How can a small protein grip a surface that mixes greasy side chains, acidic groups and exposed backbone? That is the problem at this site on YceD, the large ribosomal RNA subunit accumulation protein from a Candidatus Anoxychlamydiales bacterium.

Target: MENNLHIFIDRLKDNKEEIILDTLASKDLDIKNEKELIFRSPIELEAKAYRVSEELIINVNLKFRVSIPCKICNKLIEKDIEVKNLYIIESLENIKTFYDLKDEIKNLCFLQIPSYVECLDSCPSRQNIKNYFKEQKKENFPFSDLKE

Starting binder, a 65-residue minibinder: NEEEKIARLSSLAREIRFLREILREILRMRFRSGSSFREADYRMYPYLLEILKELQEELNELLNQ

Predicted starting complex, target first:
Amino acid sequence: MENNLHIFIDRLKDNKEEIILDTLASKDLDIKNEKELIFRSPIELEAKAYRVSEELIINVNLKFRVSIPCKICNKLIEKDIEVKNLYIIESLENIKTFYDLKDEIKNLCFLQIPSYVECLDSCPSRQNIKNYFKEQKKENFPFSDLKE
Amino acid sequence: NEEEKIARLSSLAREIRFLREILREILRMRFRSGSSFREADYRMYPYLLEILKELQEELNELLNQ
Repeated sequence: MENNLHIFIDRLKDNKEEIILDTLASKDLDIKNEKELIFRSPIELEAKAYRVSEELIINVNLKFRVSIPCKICNKLIEKDIEVKNLYIIESLENIKTFYDLKDEIKNLCFLQIPSYVECLDSCPSRQNIKNYFKEQKKENFPFSDLKE
Repeated sequence: NEEEKIARLSSLAREIRFLREILREILRMRFRSGSSFREADYRMYPYLLEILKELQEELNELLNQ
């Protein structure tokens, strides 16, 4: 597939830099929305590719929005993700004519998605658990000061 | 000098590639089993991500010096 996600190695000779600016739908990266992860926006991609010695260096900036469930109550929470200066590094000896960014961009996106979120900073449903334990007596506390 | 920069680049490249392969396997488990992933991987995943972030920052500094 000939698209903006291919970096042609011949274009990087003589200290040249290739720049990819694209707005990708999640399906363009073979990402399917599921009940536990929904992409709410396109993925904004800026990639700058160049070579240093025998390494292909790709600087990647990403911006997108997802919904993931609250760890406590499972309500879907929107998260804006913006990250800069991620790097893809590949040995040029393993690349013939071009490098396809698709799989690595997909993986970079998933690495930025938090594994744990709560509603607003603390889920209101957590208070029900806290109130239950608040009823415990303090007069049986075994220590009067902190110990290691 | 340029030789020291190239040597450090090669070292960072190996470390970053190695760590990314570990994280790729964790990602595969995360999206195969959502609730199992949330409990089994959360200790390792944020720790490894912080190491990756530090390596990325070092690489960025090296490449822009």

All structures and binding outcomes here are predictions from modeled interfaces, not measurements. Each round alters the binder and is compared with the baseline, the best design so far.

## Round 1

What does Asn60 to His do in the second helix?

Result: It is predicted to improve binding and becomes the baseline. Both side chains lie against target Asn85 and Tyr87 and hydrogen-bond to Tyr87, but histidine also bonds to Asn85. Either that bond or the larger side chain's fit could explain the gain.

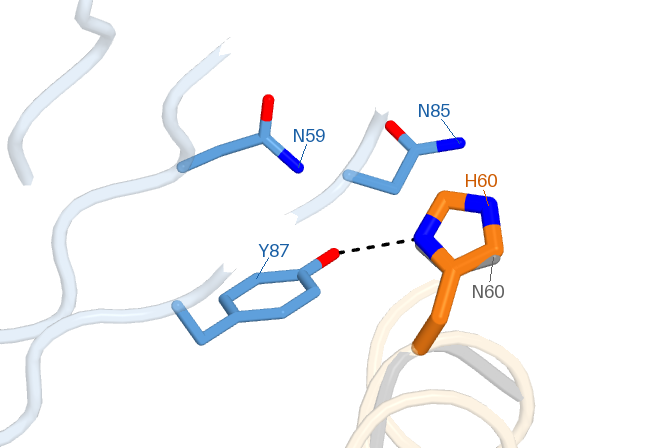
Asn60 to His near target Asn85 and Tyr87, with the old side chain gray, the new one orange and target residues blue. In every panel, a dashed line is a polar contact in that particular model; the text goes by what most predictions agree on, which may be fewer bonds.

## Round 2

What follows from Arg24 to Asn, Tyr45 to Lys and Leu63 to Val?

Result: The set is predicted to be neutral and is not kept. Position 24 loses its salt bridge to target Glu104, and Val63 only grazes target Tyr87. Lys45 gains hydrogen bonds to the target backbone at Phe110, Leu111 and Ile113, perhaps compensating.

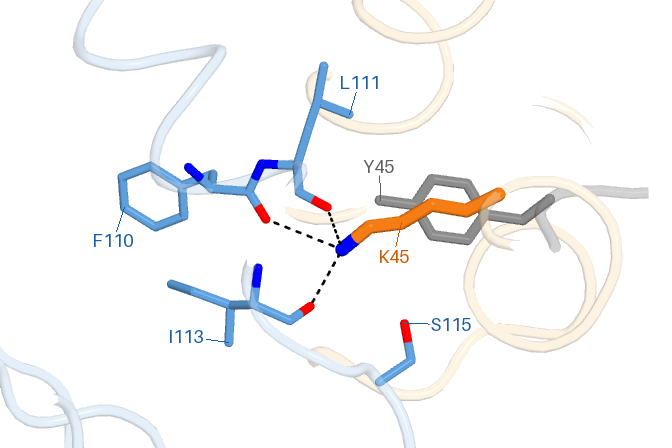
Tyr45 to Lys near target Phe110, Leu111 and Ile113.

## Round 3

How does Leu59 to Ala fare?

Result: Predicted binding is about the same, so leucine stays. Alanine still meets target Tyr87 but cannot reach Ile89. New contacts elsewhere, including a hydrogen bond from binder Asn64 to Tyr87, may offset that.

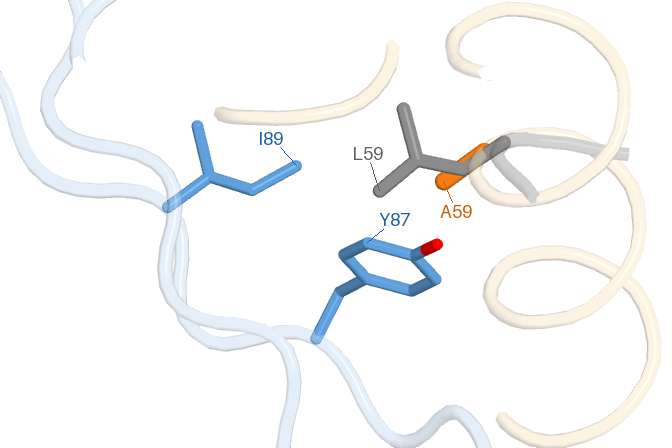
Leu59 to Ala near target Tyr87 and Ile89.

## Round 4

What about Ile16 to Trp in the first helix?

Result: The substitution is computed to be favorable and joins the baseline. Isoleucine rests on target Ile89, whereas tryptophan spans Tyr87, Ile88 and Ile89 and hydrogen-bonds to the Tyr87 backbone. An aromatic ring bearing a donor seems to suit a strand offering both greasy surface and polar backbone.

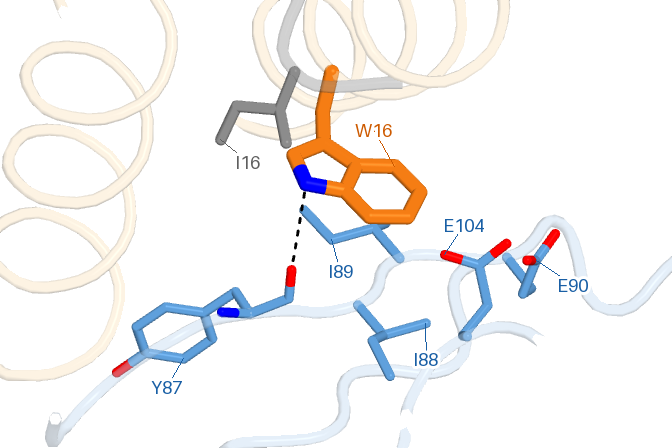
Ile16 to Trp near target Tyr87, Ile88 and Ile89.

## Round 5

Does Ser33 to Gly matter?

Result: It is predicted to be neutral and is dropped. Neither residue makes lasting contact with the target from this loop position.

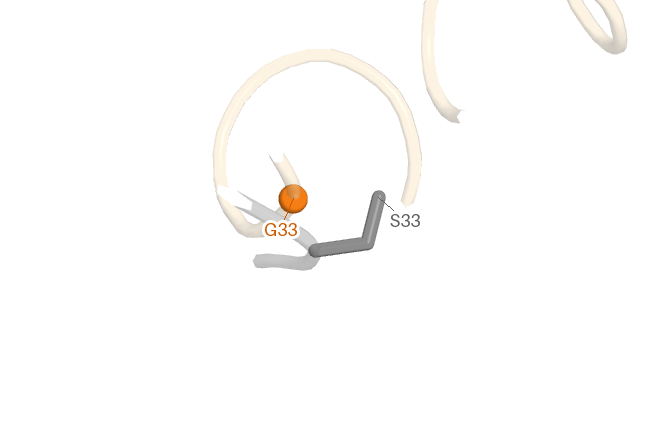
Ser33 to Gly, with no target residue close enough to draw.

## Round 6

What comes of Pro46 to Asp, Leu52 to Phe and Leu59 to Ile?

Result: Together these second-helix substitutions are predicted to be beneficial, and all enter the baseline. Asp46 hydrogen-bonds to target Ser115, where proline had no stable contact. Phe52 settles against target Leu108 and Leu111, while leucine only brushed the latter. Ile59 keeps the same partners, Tyr87 and Ile89. Binder Arg30 also gains bonds to the target backbone at Ile113 and Pro114. No single substitution can take the credit.

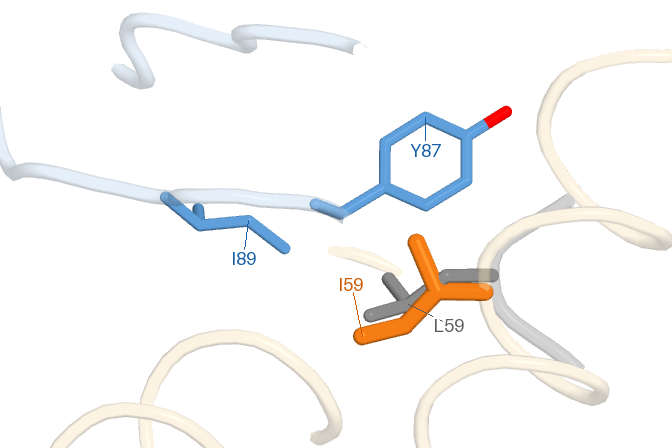
Leu59 to Ile near target Tyr87 and Ile89.

## Round 7

How do Ser10 to Ala, Leu27 to Val and Arg32 to Phe compare?

Result: The combination is computed to be neutral, leaving the baseline intact. Position 10 remains at the fringe of target Glu55. Val27 keeps target Phe110 and Leu111 but loses Asn107. Phe32 brings a loop position into contact with target Lys106 and Phe110, without a net gain.

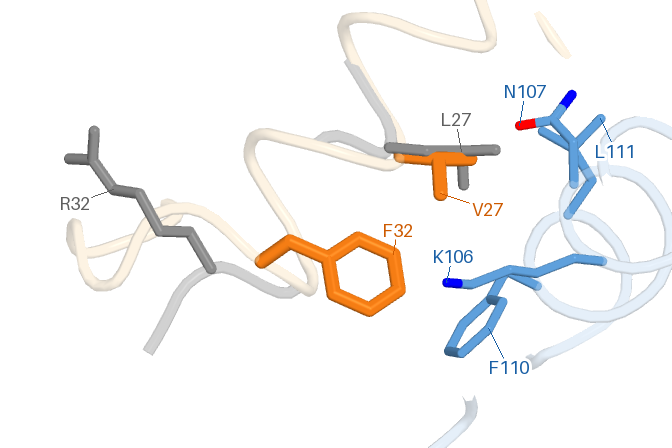
Leu27 to Val and Arg32 to Phe near target Lys106, Asn107, Phe110 and Leu111.

## Round 8

What does Gln56 to Met change?

Result: Little changes in predicted binding, and glutamine stays. Methionine still lies along target Leu86 and Tyr87 but cannot hydrogen-bond to the Tyr87 backbone, and binder Asn64 loses its bond to Tyr87 too. Nonpolar contact apparently suffices here.

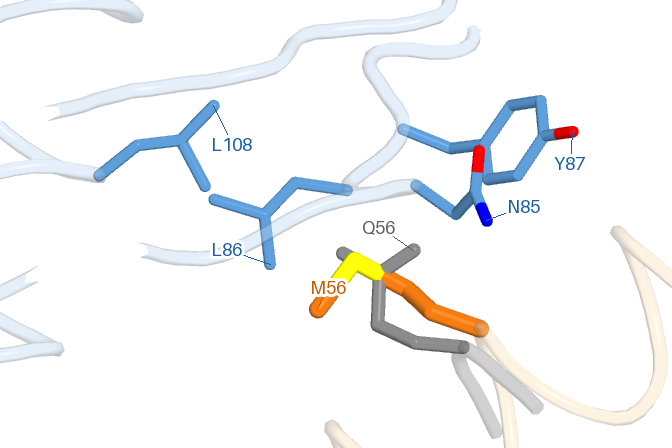
Gln56 to Met near target Leu86 and Tyr87.

## Round 9

What is the effect of Leu9 to Lys?

Result: It is predicted to be strongly deleterious and is rejected. Leucine nestles against target Val52, Glu55 and Ile57. Lysine retains only Val52 and forms no salt bridge with Glu55. Binder Ile6, Ala13 and Arg17 also lose contacts, suggesting that a charge on this largely greasy patch unsettles this end of the first helix.

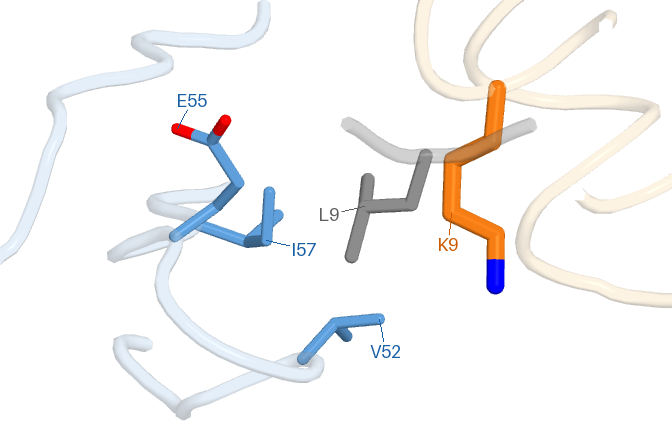
Leu9 to Lys near target Val52, Glu55 and Ile57.

## Round 10

What if Met29 to Lys and Ser35 to Glu accompany Gln56 to Met?

Result: The trio is predicted to be neutral and is set aside. Positions 29 and 35 stay clear of the target before and after, while Met56 again keeps its packing without the backbone bond.

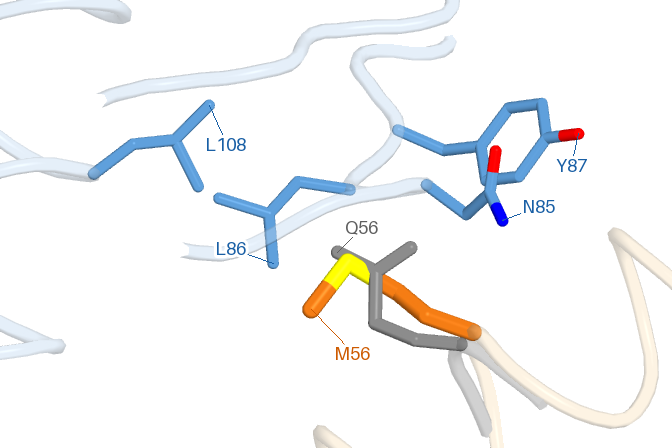
Gln56 to Met beside target Asn85, Leu86 and Tyr87.

## Round 11

How do Arg17 to His, Leu49 to Phe and Gln56 to Arg fare?

Result: They are computed to be unfavorable and are discarded. His17 keeps a bond to the target Ile89 backbone but loses the Glu55 salt bridge. Phe49 still meets target Leu111, and Arg56 trades target Tyr87 for the Asn85 backbone. Binder Arg20 and Arg24 lose salt bridges to Glu90 and Glu104 respectively, so weaker charge pairing is a plausible cause.

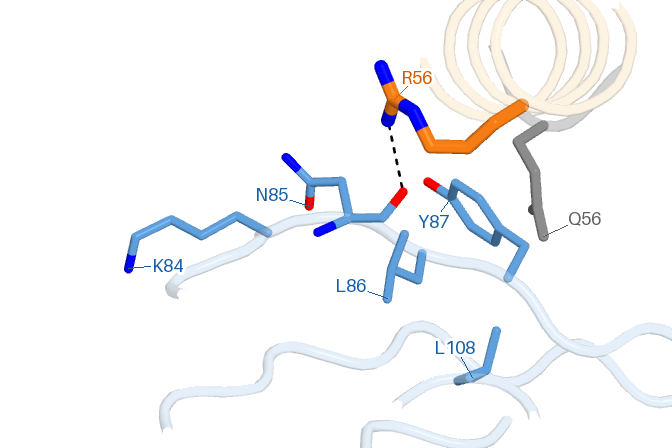
Gln56 to Arg near target Asn85, Leu86 and Tyr87.

## Round 12

What happens with Ile6 to His, Arg20 to Tyr and Leu49 to Tyr?

Result: This set is predicted to impair binding, so the baseline stands. His6 keeps contact with target Ser53, and Tyr49 adds a hydrogen bond to target Gln112. Tyr20 replaces salt bridges to target Glu90 and Glu104 with hydrogen bonds to Glu104 and Asn107. Binder Arg17 and Arg24 lose their bridges too, and uncharged bonds may be poor compensation on this acidic patch.

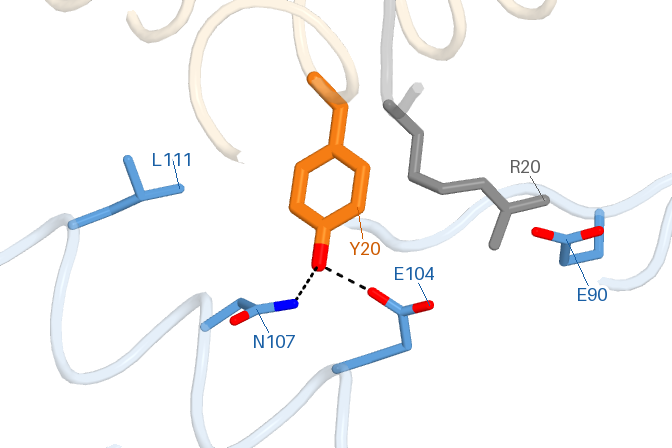
Arg20 to Tyr near target Glu90, Glu104 and Asn107.

## Round 13

What does Leu27 to Val do alone?

Result: It is computed to be neutral and is not adopted. Valine gives up target Asn107 but holds Phe110 and Leu111, which seem to be the more important partners.

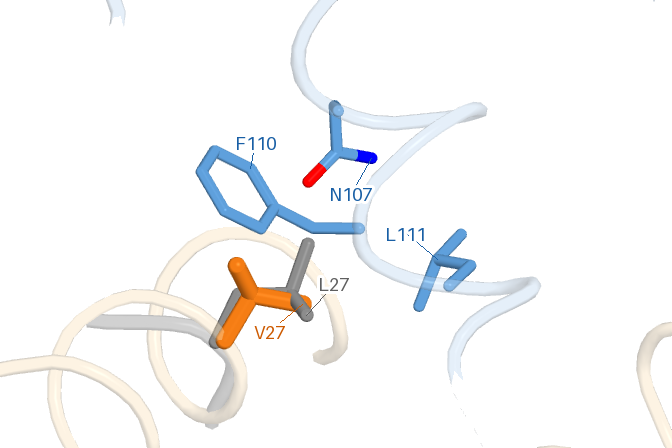
Leu27 to Val near target Asn107, Phe110 and Leu111.

## Round 14

How does Trp16 to Tyr compare?

Result: The swap is predicted to be neutral, and tryptophan remains. Tyrosine no longer leans on target Tyr87 but preserves the bond to its backbone and the contacts with Ile88 and Ile89. Either donor-bearing ring appears to serve.

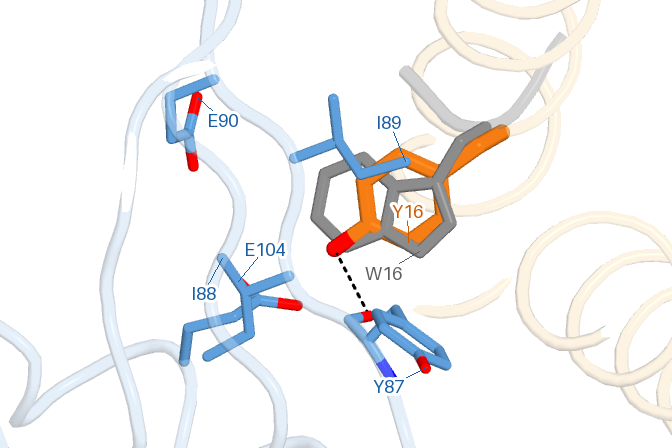
Trp16 to Tyr near target Tyr87, Ile88 and Ile89.

## Round 15

What follows from Leu27 to Met, Phe31 to Leu and His60 to Thr?

Result: The group is predicted to be deleterious and is dropped. Met27 retains only target Phe110. Leu31 loses phenylalanine's hold on target Leu37, Phe110 and Ile113, and binder Arg30 loses its backbone bonds. Thr60 touches target Tyr87 but loses the hydrogen bond to it and the Asn85 contact. Any of these losses could contribute.

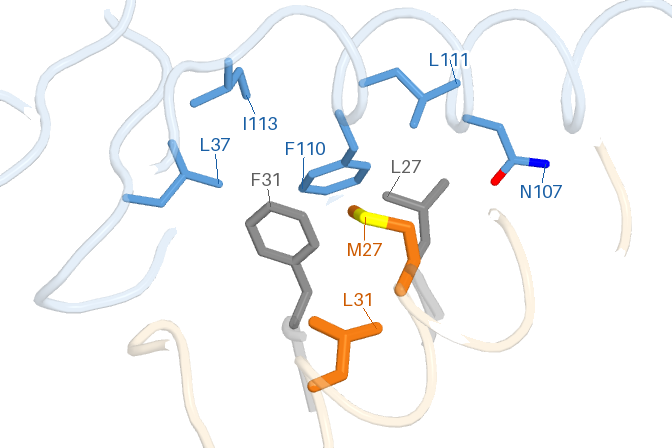
Leu27 to Met and Phe31 to Leu near target Leu37, Phe110, Leu111 and Ile113.

## Round 16

What about Arg17 to Glu, Leu49 to Lys and Gln56 to Leu?

Result: These are computed to be unfavorable and are not kept. Glu17 forfeits the target Glu55 bridge and the Ile89 backbone bond, and places negative charge near Glu90, a likely liability. Lys49 adds bonds to the target backbone at Leu111 and Ile113, while Leu56 keeps glutamine's packing without its hydrogen bond.

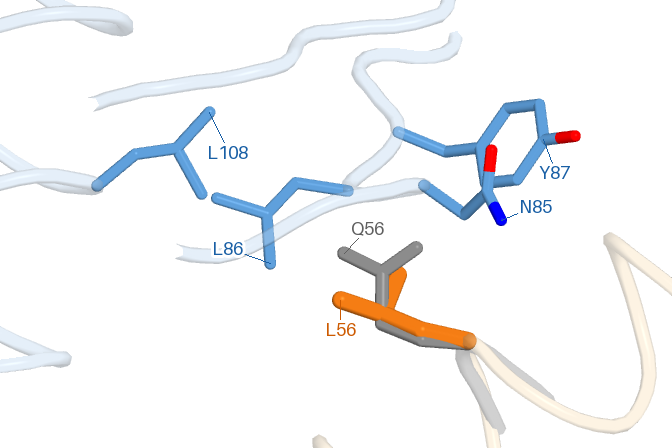
Gln56 to Leu near target Leu86 and Tyr87.

## Round 17

What comes of Ala13 to Lys, Tyr45 to Val and His60 to Lys?

Result: They are predicted to impair binding severely and are rejected. Lys13 gains a salt bridge to target Glu55, but binder Arg17 loses its own and Trp16 parts from target Tyr87, possibly through crowding. Val45 loses target Leu111 and scarcely reaches Ser115. Lys60 keeps histidine's packing but not its bond to Tyr87. The individual effects cannot be separated.

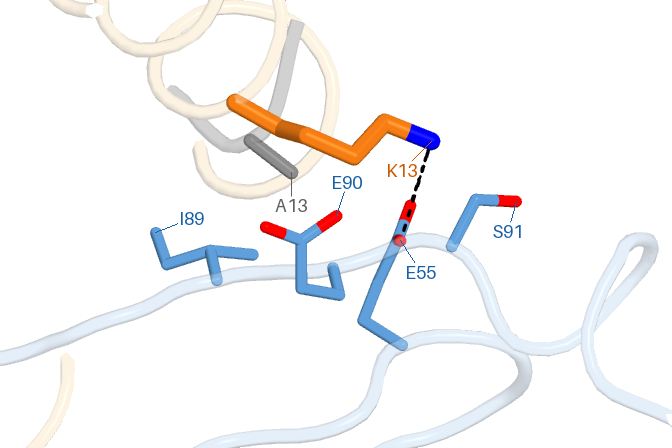
Ala13 to Lys near target Glu55, Ile89 and Ser91.

## Round 18

What is the effect of His60 to Leu?

Result: It is predicted to be neutral, so histidine stays. Leucine lies against target Asn85 and Tyr87 without a hydrogen bond, suggesting that fit can matter here as much as polarity.

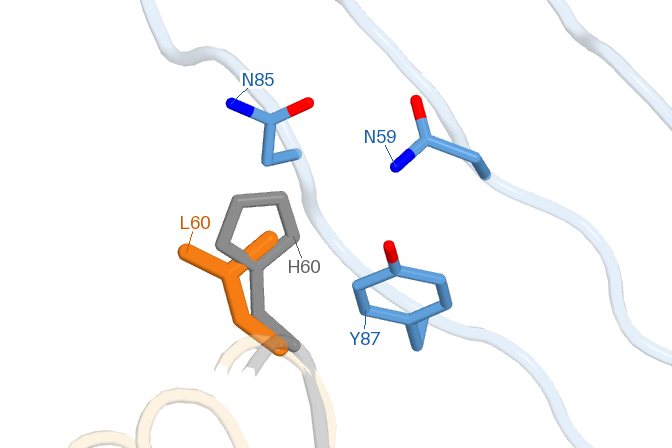
His60 to Leu near target Asn85 and Tyr87.

## Round 19

How do Leu27 to Val, Arg43 to Ala and Lys53 to Gln fare?

Result: Computed binding is essentially unchanged, and the baseline holds. Val27 again keeps target Phe110 and Leu111, while positions 43 and 53 have no persistent target contact in either form.

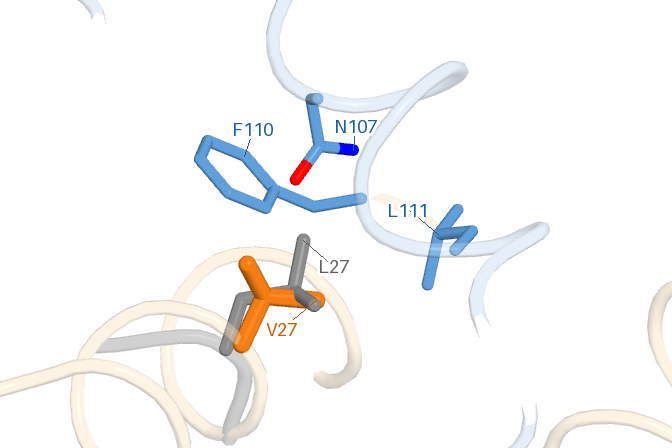
Leu27 to Val beside target Phe110 and Leu111.

## What does this target want?

The best design comes from round 6 and is predicted to bind far better than the start. It carries Ile16 to Trp, Pro46 to Asp, Leu52 to Phe, Leu59 to Ile and Asn60 to His.

Final binder: NEEEKIARLSSLAREWRFLREILREILRMRFRSGSSFREADYRMYDYLLEIFKELQEEIHELLNQ

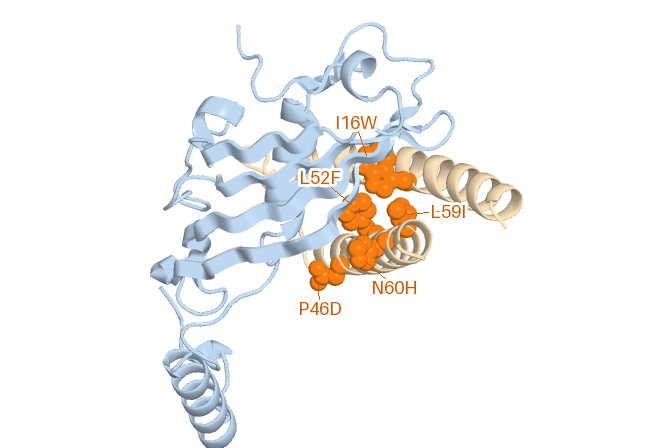
The final complex, with the target pale blue, the binder pale orange and side chains that differ from the start as orange spheres.

Along the target strand from Asn85 to Ile89, the predictions favor Trp or Tyr at binder position 16 and His or Leu at 60. Position 56 accepts Gln or Met, and 59 tolerates smaller nonpolar residues. Binder Leu9 suits target Val52 and Ile57, and lysine there is the clearest single substitution to avoid.

Around target Phe110 and Leu111, the favored design uses Leu or Val at 27 and Phe at 31. Phe52, and Asp46 near target Ser115, have support only as part of a group.

Combined substitutions also suggest keeping binder Arg17 and Arg20, which join Arg24 in pairing with target Glu55, Glu90 and Glu104. With the same caution, the predictions argue against an acid at 17, a bulky residue at 13 and smaller side chains at 31 or 45.